Sequential point mutations in a nanobody against the sulfur carrier protein ThiS

The target is ThiS, a sulfur carrier protein from Alphaproteobacteria; the sequence used may be one domain of it. The binder is a nanobody (VHH) of 121 residues. Residues are numbered sequentially along each chain shown, so the nanobody numbers may differ from standard antibody schemes.

Target sequence: MTQNKIQVFINGKKKTFDKQNNLQTLLKDLKISNNGIAIEINCSVIPKSQYKNTFLQNNDKIEIVQFIGGG
Starting nanobody sequence: QVQLQESGGGLVQAGGSLRLSCAASGRTERIHAMGWYRQAPGKERELVATIIRGGGTIYADSVRGRFTIARDNAKNTVYLQMNSLNPEDTAVYYCNAYTFESSRSGFDQYWGQGTQVTVSS

Structure prediction before any mutation:
Amino acid sequence: MTQNKIQVFINGKKKTFDKQNNLQTLLKDLKISNNGIAIEINCSVIPKSQYKNTFLQNNDKIEIVQFIGGG
Amino acid sequence: QVQLQESGGGLVQAGGSLRLSCAASGRTERIHAMGWYRQAPGKERELVATIIRGGGTIYADSVRGRFTIARDNAKNTVYLQMNSLNPEDTAVYYCNAYTFESSRSGFDQYWGQGTQVTVSS
């Protein structure tokens, strides 16, 4: 059903996402590993320990930064 | 393209402070994060601090509580306030900008020339 579909902004680019899925699922969809990244949602940095407990809302603004050298 | 210009490095005694500046020019509207890396002789370049477009900050554990990153959006400039410096902070500090290139569907990184920070005992 499409009723669970929301629009989010990832580094300024709109993406359709199923609101029942968590932030970890978003990273898998984008093929981004948890290593060497930071994620900000609506001006707040999300700890890696919270990725599986973090869910998105329509029009969330997500910034993903990948660091050189891992981390 | 984004160009980065660092300043503020130098020689300081242990326990002292320095403030680094990095001014960005060019296509600065594309910047998603700015920050600082450092590289000591014989070591790999490591993240020191970053500030993300929405204002969130990330610090390396080794500098947390001693260094503060801040941004002046009007000047497209980030600052690194370094307090309680010790000799292990000696390194070349590089400004970094993380940008999104929509035409390439990817991210690019831009680097400054580096500024030397030397902490004497």

ThiS carries the sulfur that goes into the thiazole ring of thiamine. In the starting complex, the nanobody covers a site that mixes acidic and nonpolar character. Target residues A38, E40, E63, V65 and Q66 lie in strands, while N11, V45, F67 and I68 lie in loops. From CDR2, binder I52 rests on E40, E63 and V65, binder I58 covers A38, V45 and F67, and the backbones of binder G54, G55 and G56 hydrogen-bond to E40. From CDR1, binder H32 contacts N11 and hydrogen-bonds to E63. From CDR3, binder Y98 lies against V65 and Q66, F107 touches N11, and the Q109 side chain hydrogen-bonds to the backbone of Q66 while resting on I68. In the framework, the Y37 side chain hydrogen-bonds to the backbone of I68, L47 sits on F67, and W111 sits on I68.

No binding experiment stands behind this note: the structures and the effects on binding are all computed by a model. Each mutant carries one mutation and is compared with the best design so far, which it replaces only if it is predicted to be better.

Mutant 1. From what the model says, S102→T likely has no effect on binding. S102 is in CDR3 and has no steady contact with the target; T102 only grazes target K13. Serine and threonine are both small and carry a hydroxyl, so the exchange probably changes little at the edge of the interface. The best design so far keeps S102.

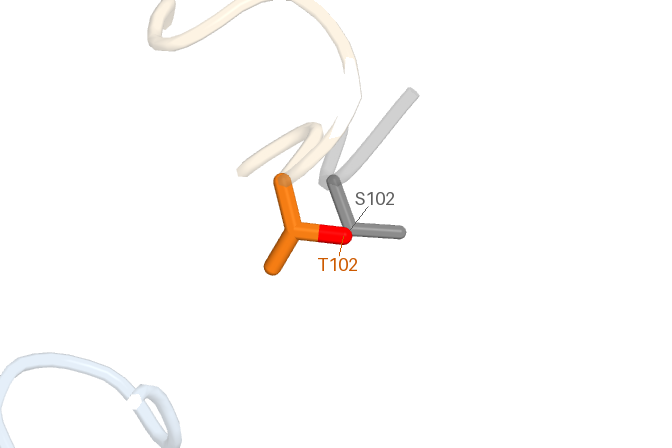
S102→T in close-up, with the old side chain gray, the new one orange and any target residues blue; no target residue is close enough to be drawn. Each close-up shows one of several predicted models, with close polar atoms joined by dashes; only those that persist from model to model count as bonds in the text.

Mutant 2. G56→H renders the binder far less potent at binding the target, according to the prediction. G56 is in CDR2, where its backbone hydrogen-bonds to target E40. With histidine here, the model does not settle on a trustworthy placement of the binder, so there are no new contacts to interpret. Glycine has no side chain, and the likely difficulty is the bulk of the added ring. G56 is retained.

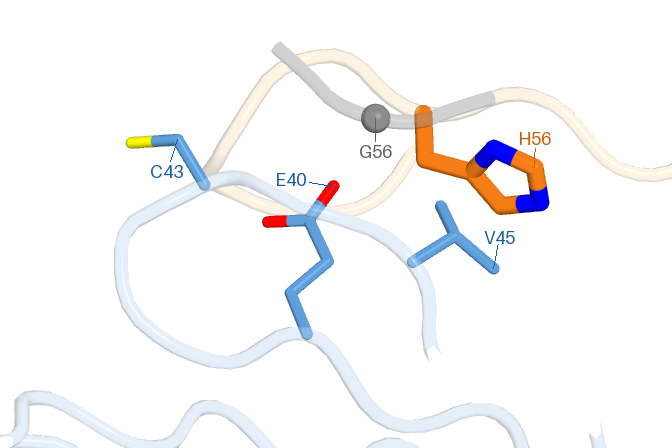
G56→H in close-up, with target residues E40, C43 and V45.

Mutant 3. Entry for G54→N; relative to the best design so far, predicted binding deteriorates strongly. G54, also in CDR2, gives E40 another hydrogen bond from its backbone. The asparagine mutant has no reliable predicted pose, which leaves the fate of that bond unknown. A plausible reason is that asparagine places a side chain where glycine has none. G54 stays in the design.

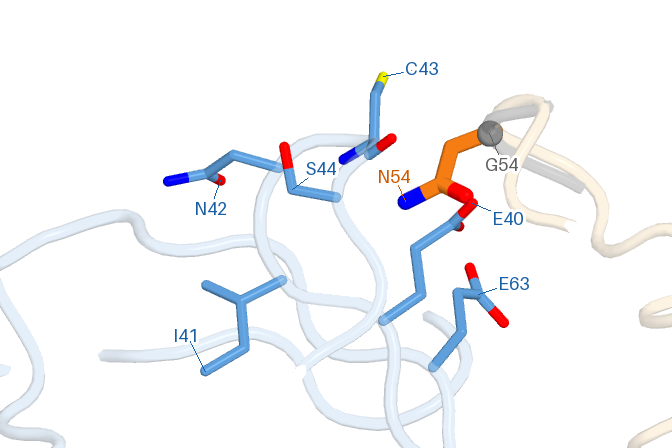
G54→N in close-up, laid onto the earlier design's pose, with target residues E40, I41, N42, C43, S44 and E63.

Mutant 4. With I52→F introduced, the predicted affinity of the binder for the target rises by a large margin. I52 is in CDR2 and contacts E40, E63 and V65. F52 keeps all three and adds A38, I39 and V45. Elsewhere, binder Y98 gains F67 and binder F107 gains I32 and I64, while binder A33 loses V65. The larger aromatic side chain probably covers more of the nonpolar surface than isoleucine can. This mutant becomes the best design so far.

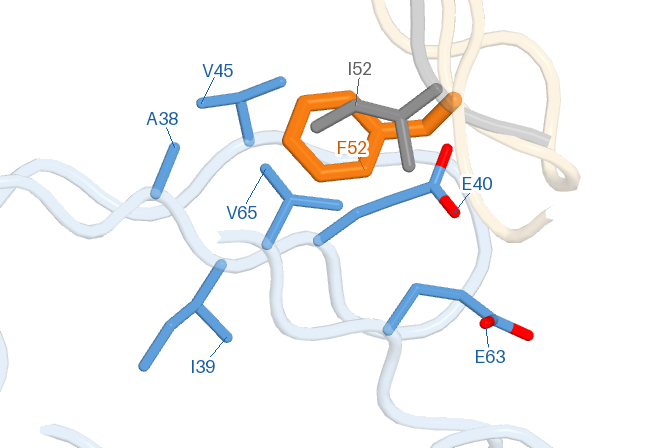
I52→F in close-up, with target residues A38, I39, E40, V45, E63 and V65.

Mutant 5. Predicted interface for G54→A against the target: likely worse than that of the best design so far. Alanine keeps the backbone hydrogen bond to E40 and even gains a contact with target C43. The listed contacts therefore do not explain the loss. It may be that even one added methyl group is a poor fit at this glycine, but the model gives no direct sign of why. G54 remains.

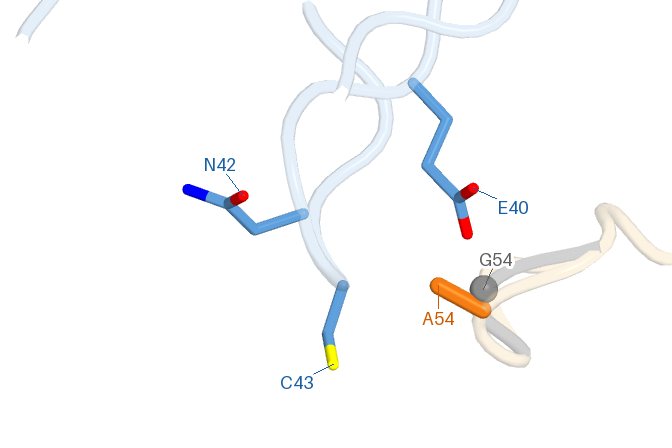
G54→A in close-up, with target residues E40, N42 and C43.

Mutant 6. From what the model says, Q109→Y likely enhances binding. Q109 is in CDR3, where its side chain hydrogen-bonds to the backbone of target Q66 and rests on I68. Y109 preserves both interactions and also lies against the Q66 side of the site, although binder Y98 gives up its own contact with Q66. Tyrosine probably suits this spot because it pairs a polar hydroxyl with a broad aromatic ring. The mutation is carried forward.

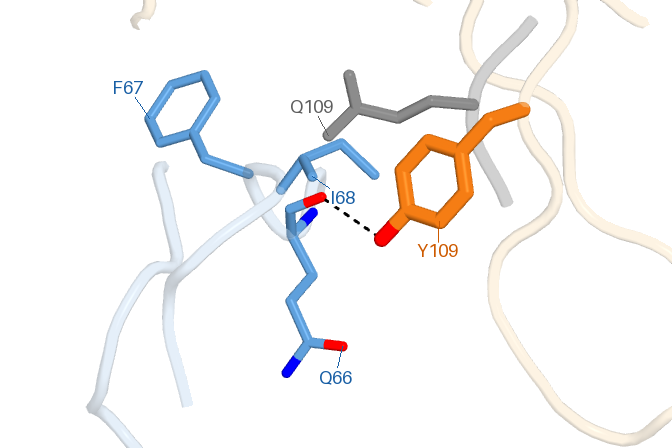
Q109→Y in close-up, with target residues Q66, F67 and I68.

Mutant 7. G55→V renders the binder less potent at binding the target, by the model's estimate. G55 is the middle glycine of the CDR2 run, and its backbone hydrogen-bonds to E40. V55 retains that bond and makes no new contact. The contacts alone do not account for the decline; a cautious reading is that valine adds bulk without gaining any hold on the target. G55 is kept.

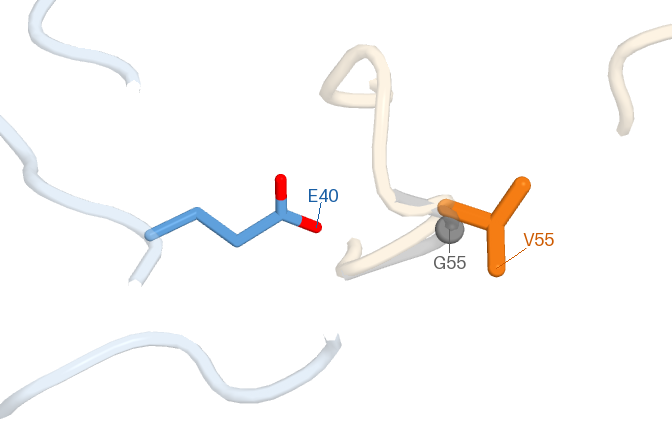
G55→V in close-up, with target residue E40.

Mutant 8. Entry for G54→T; relative to the best design so far, predicted binding deteriorates strongly. The glycine it replaces hydrogen-bonds to E40 through its backbone, and the threonine mutant yields no dependable pose in which to look for that bond. Alanine, the smallest replacement tried here, is predicted to cost less than threonine or asparagine, which fits a position with little tolerance for side-chain size. G54 is left in place.

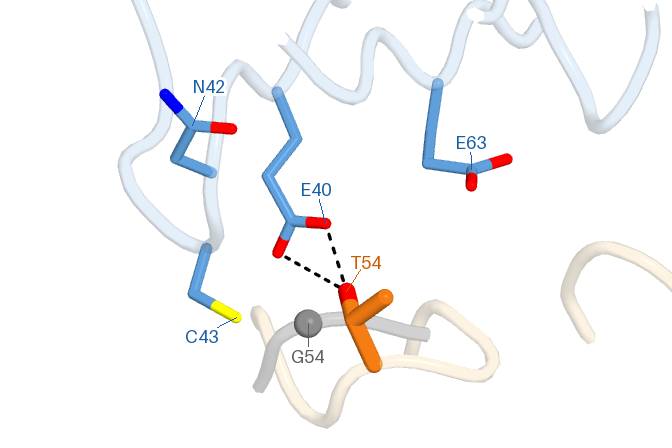
G54→T in close-up, with target residues E40, N42, C43 and E63.

Mutant 9. With I58→Q introduced, the predicted affinity of the binder for the target falls sharply. I58, near the end of CDR2, contacts V45 and F67 in the best design so far. Q58 holds on to F67 but loses V45. Nearby, binder F52 loses I39 and E63, while binder Y98 regains Q66. A polar glutamine is probably a poor partner for the nonpolar V45 and F67. I58 is preserved.

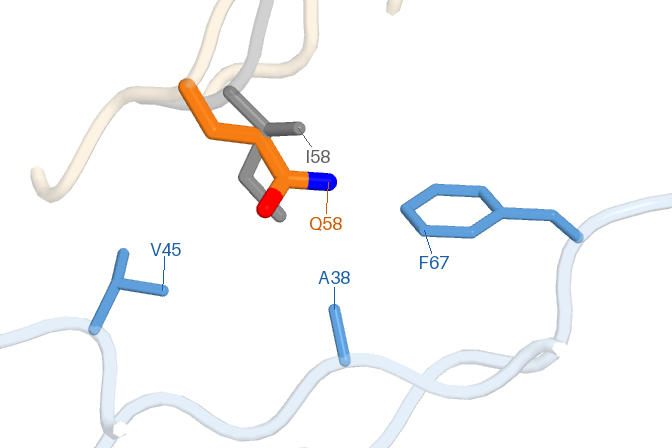
I58→Q in close-up, with target residues A38, V45 and F67.

Mutant 10. Predicted interface for H32→F against the target: likely worse than that of the best design so far. In that design, H32 of CDR1 touches N11 and V65, and its side chain hydrogen-bonds to the backbone of I64. F32 spreads over N11, E63, I64 and V65 but cannot make the hydrogen bond. Binder I58 gains A38, yet binder R53 loses its packing and salt bridge with E63, and binder G55 loses its hydrogen bond to E40. The wider nonpolar contact probably does not repay these polar losses. H32 stays.

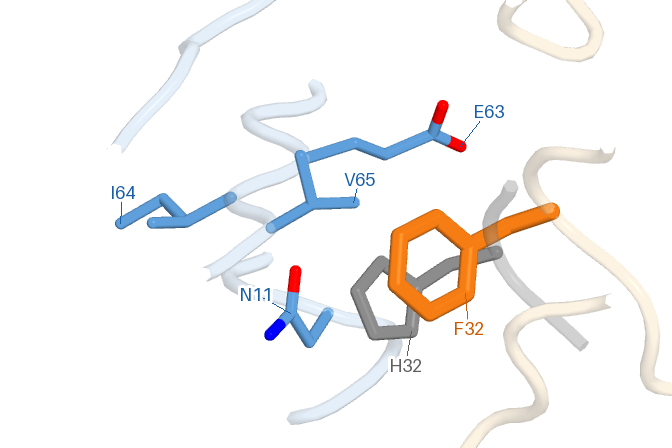
H32→F in close-up, with target residues N11, E63, I64 and V65.

Mutant 11. From what the model says, F107→L likely diminishes binding. F107 is in CDR3 and covers I32, I64, V65 and Q66 in the best design so far. L107 retains only a marginal contact with Q66, and binder Y109 also loses its packing there. Leucine is nonpolar too, but it is smaller and lacks the aromatic ring, so it probably cannot span the same surface. F107 is kept.

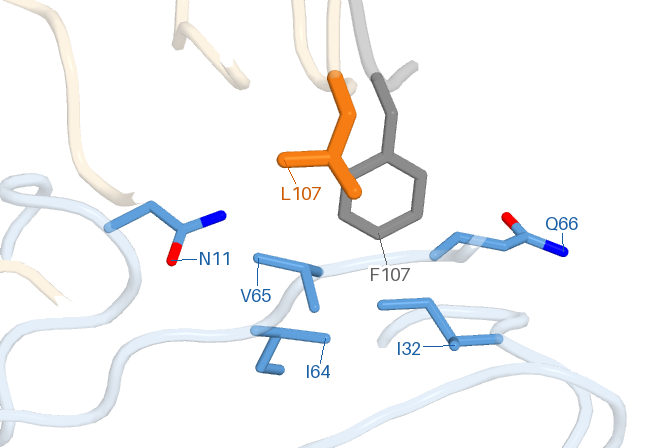
F107→L in close-up, with target residues N11, I32, I64, V65 and Q66.

Mutant 12. G56→K renders the binder far less potent at binding the target, as modelled. A positive lysine might seem a natural match for the acidic E40, which G56 already reaches through its backbone. However, the model finds no convincing placement for this mutant, so no such pairing can be seen. Histidine fails here as well, and the long lysine side chain is probably too bulky for this position. The glycine is retained.

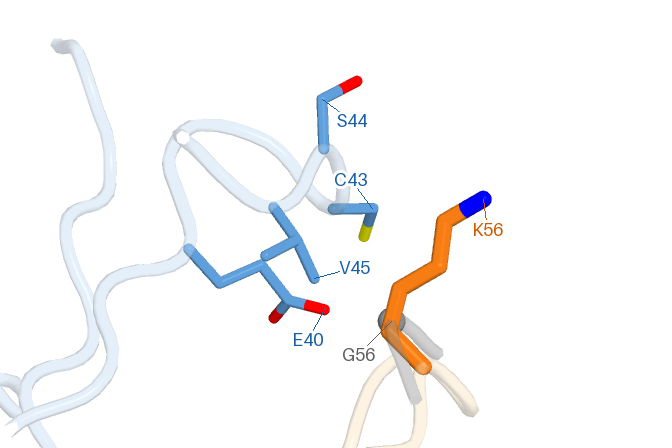
G56→K in close-up, with target residues E40, C43, S44 and V45.

Mutant 13. Entry for Y109→F; relative to the best design so far, predicted binding deteriorates. F109 still lies against Q66 and I68, as Y109 does, but the side-chain hydrogen bond to the backbone of Q66 is gone. Phenylalanine is tyrosine without its hydroxyl, so this is a clean comparison: the ring alone probably does not supply all of the benefit. Y109 remains in the design.

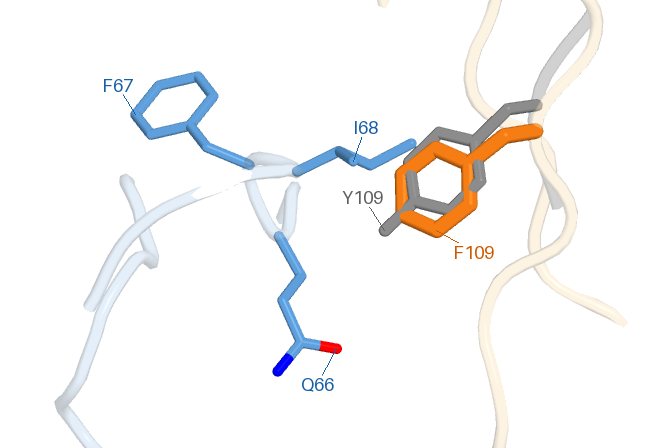
Y109→F in close-up, with target residues Q66, F67 and I68.

Mutant 14. With S102→N introduced, the predicted affinity of the binder for the target holds steady. In the best design so far, S102 makes only a glancing contact with target K13, and N102 does the same. Both side chains are polar and uncharged, and neither engages the lysine firmly, so there is probably little here to gain or lose. S102 is kept.

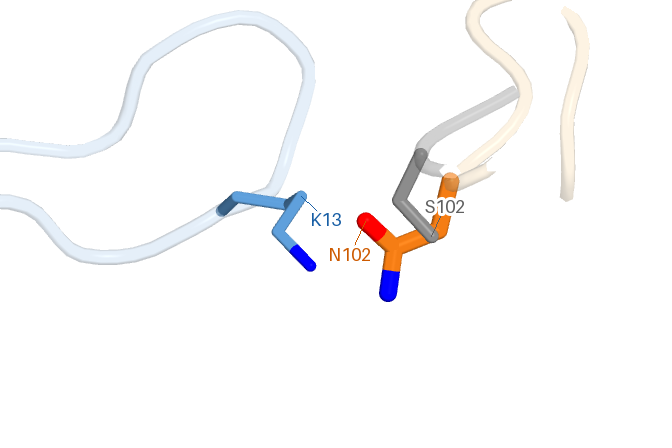
S102→N in close-up, with target residue K13.

Mutant 15. Predicted interface for F52→Q against the target: likely far worse than that of the best design so far. F52 touches A38, I39, E40, V45, E63 and V65, the widest set of target residues reached by any one binder side chain. The glutamine mutant has no pose the model can stand behind. Glutamine is polar and has no ring, so it is probably unable to replace phenylalanine against the nonpolar part of this surface. F52 stays.

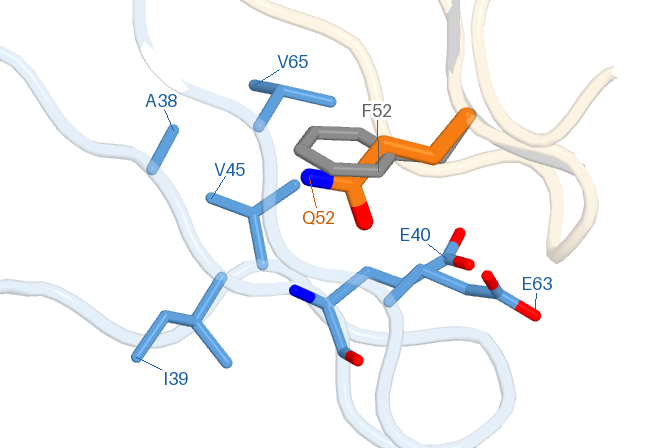
F52→Q in close-up, laid onto the earlier design's pose, with target residues A38, I39, E40, V45, E63 and V65.

Mutant 16. From what the model says, I58→Y likely diminishes binding. I58 contacts V45 and F67; Y58 keeps F67, gains A38 and loses V45. The loss of V45 is shared with the glutamine mutant at this position. Tyrosine is larger than isoleucine and carries a polar hydroxyl, which probably makes it a weaker match for this nonpolar spot. I58 is retained.

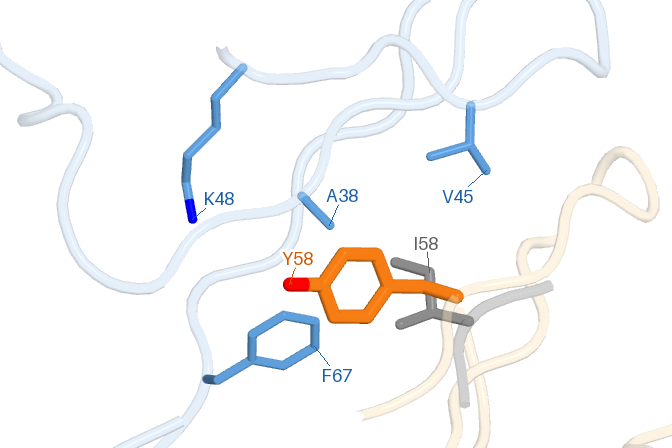
I58→Y in close-up, with target residues A38, V45, K48 and F67.

Mutant 17. G56→H renders the binder far less potent at binding the target, again by prediction. This mutation has been seen before, but here it is made in a design that also contains F52 and Y109. The changed surroundings do not rescue it: the model still reaches no reliable pose, and the backbone hydrogen bond from G56 to E40 cannot be traced. The bulk of histidine remains the likeliest problem. G56 is kept.

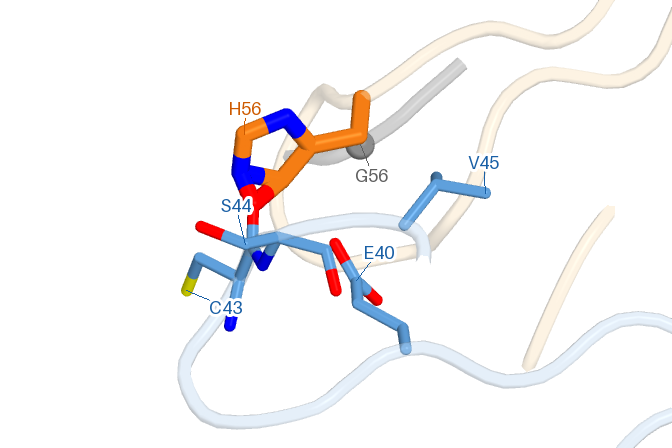
G56→H in close-up, in the later design, with target residues E40, C43, S44 and V45.

Mutant 18. Entry for H32→S; relative to the best design so far, predicted binding improves. H32 touches N11 and V65 and hydrogen-bonds to the backbone of I64. S32 gives these up and instead hydrogen-bonds to E63 and rests against it; binder Y109 loses its packing on Q66. A small polar side chain probably suits the acidic E63, although the shorter list of contacts does not fully explain the gain. This mutant becomes the best design so far.

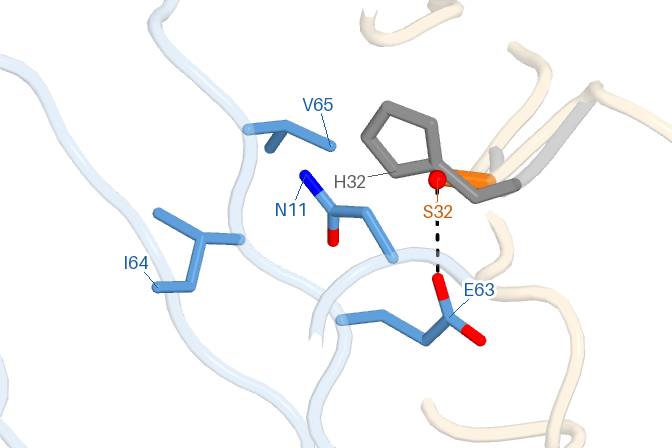
H32→S in close-up, with target residues N11, E63, I64 and V65.

Mutant 19. With F52→H introduced, the predicted affinity of the binder for the target falls sharply. The broad contact of F52, from A38 and I39 across to V65, has no counterpart that can be read in the mutant, because its predicted pose is not trustworthy. Histidine is aromatic but smaller and more polar than phenylalanine, so a ring by itself is probably not enough here. F52 is kept.

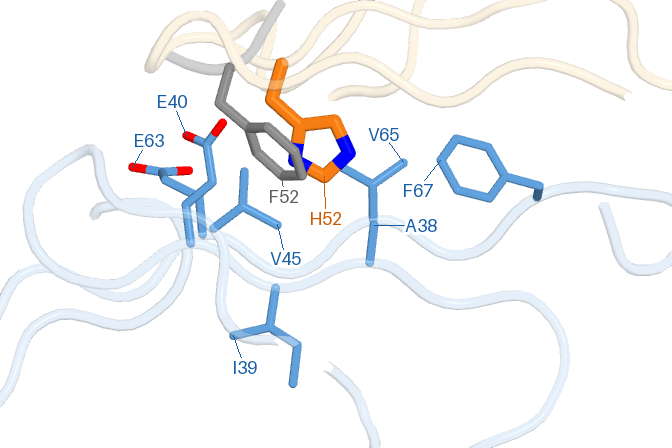
F52→H in close-up, with target residues A38, I39, E40, V45, E63, V65 and F67.

The overall best design is therefore the starting nanobody with I52→F, Q109→Y and H32→S. It is predicted to bind far better than the starting design, and the model is confident of its pose.

Final nanobody sequence: QVQLQESGGGLVQAGGSLRLSCAASGRTERISAMGWYRQAPGKERELVATIFRGGGTIYADSVRGRFTIARDNAKNTVYLQMNSLNPEDTAVYYCNAYTFESSRSGFDYYWGQGTQVTVSS

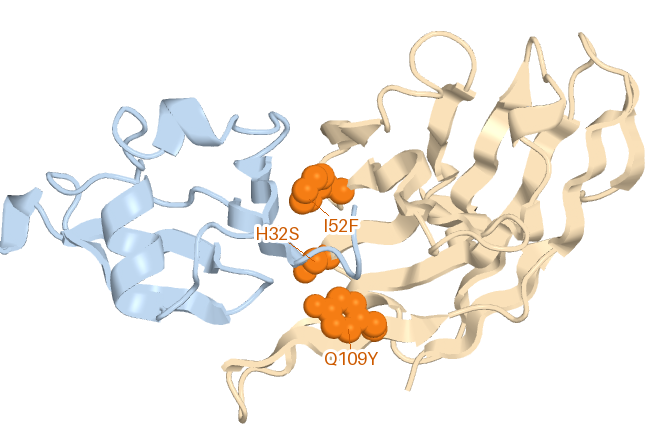
The whole final complex, with the target in pale blue, the binder in pale orange and the side chains that differ from the start shown as orange spheres.

What this target wants from a binder, as far as the predictions show, is a large nonpolar contact framed by well-placed polar ones. The centre of the interface is binder position 52, facing A38, I39, E40, V45, E63 and V65. The predictions favor phenylalanine there over isoleucine, and strongly disfavor glutamine and histidine. Position 58, over V45 and F67, favors isoleucine; glutamine is much worse and tyrosine is worse. Position 107 favors phenylalanine over leucine, in keeping with its broad contact along I64, V65 and Q66.

Position 109 calls for both a ring and a hydroxyl. Tyrosine is predicted to beat both glutamine, which has no ring, and phenylalanine, which has no hydroxyl. Position 32 sits close to E63 and favors a small polar serine over histidine, with phenylalanine worse than histidine. Binder R53, which forms a salt bridge with E63 in the final design, looks useful but was never varied, so its share remains untested.

The three CDR2 glycines, G54, G55 and G56, each hydrogen-bond to E40 through the backbone, and every substitution tried in them is predicted to hurt. Avoid adding side chains there, even a positive one aimed at E40. The reason is less certain than the pattern, because alanine at 54 and valine at 55 keep their hydrogen bonds and still lose ground. Position 102, at the rim near K13, is predicted to accept serine, threonine or asparagine about equally and offers little leverage.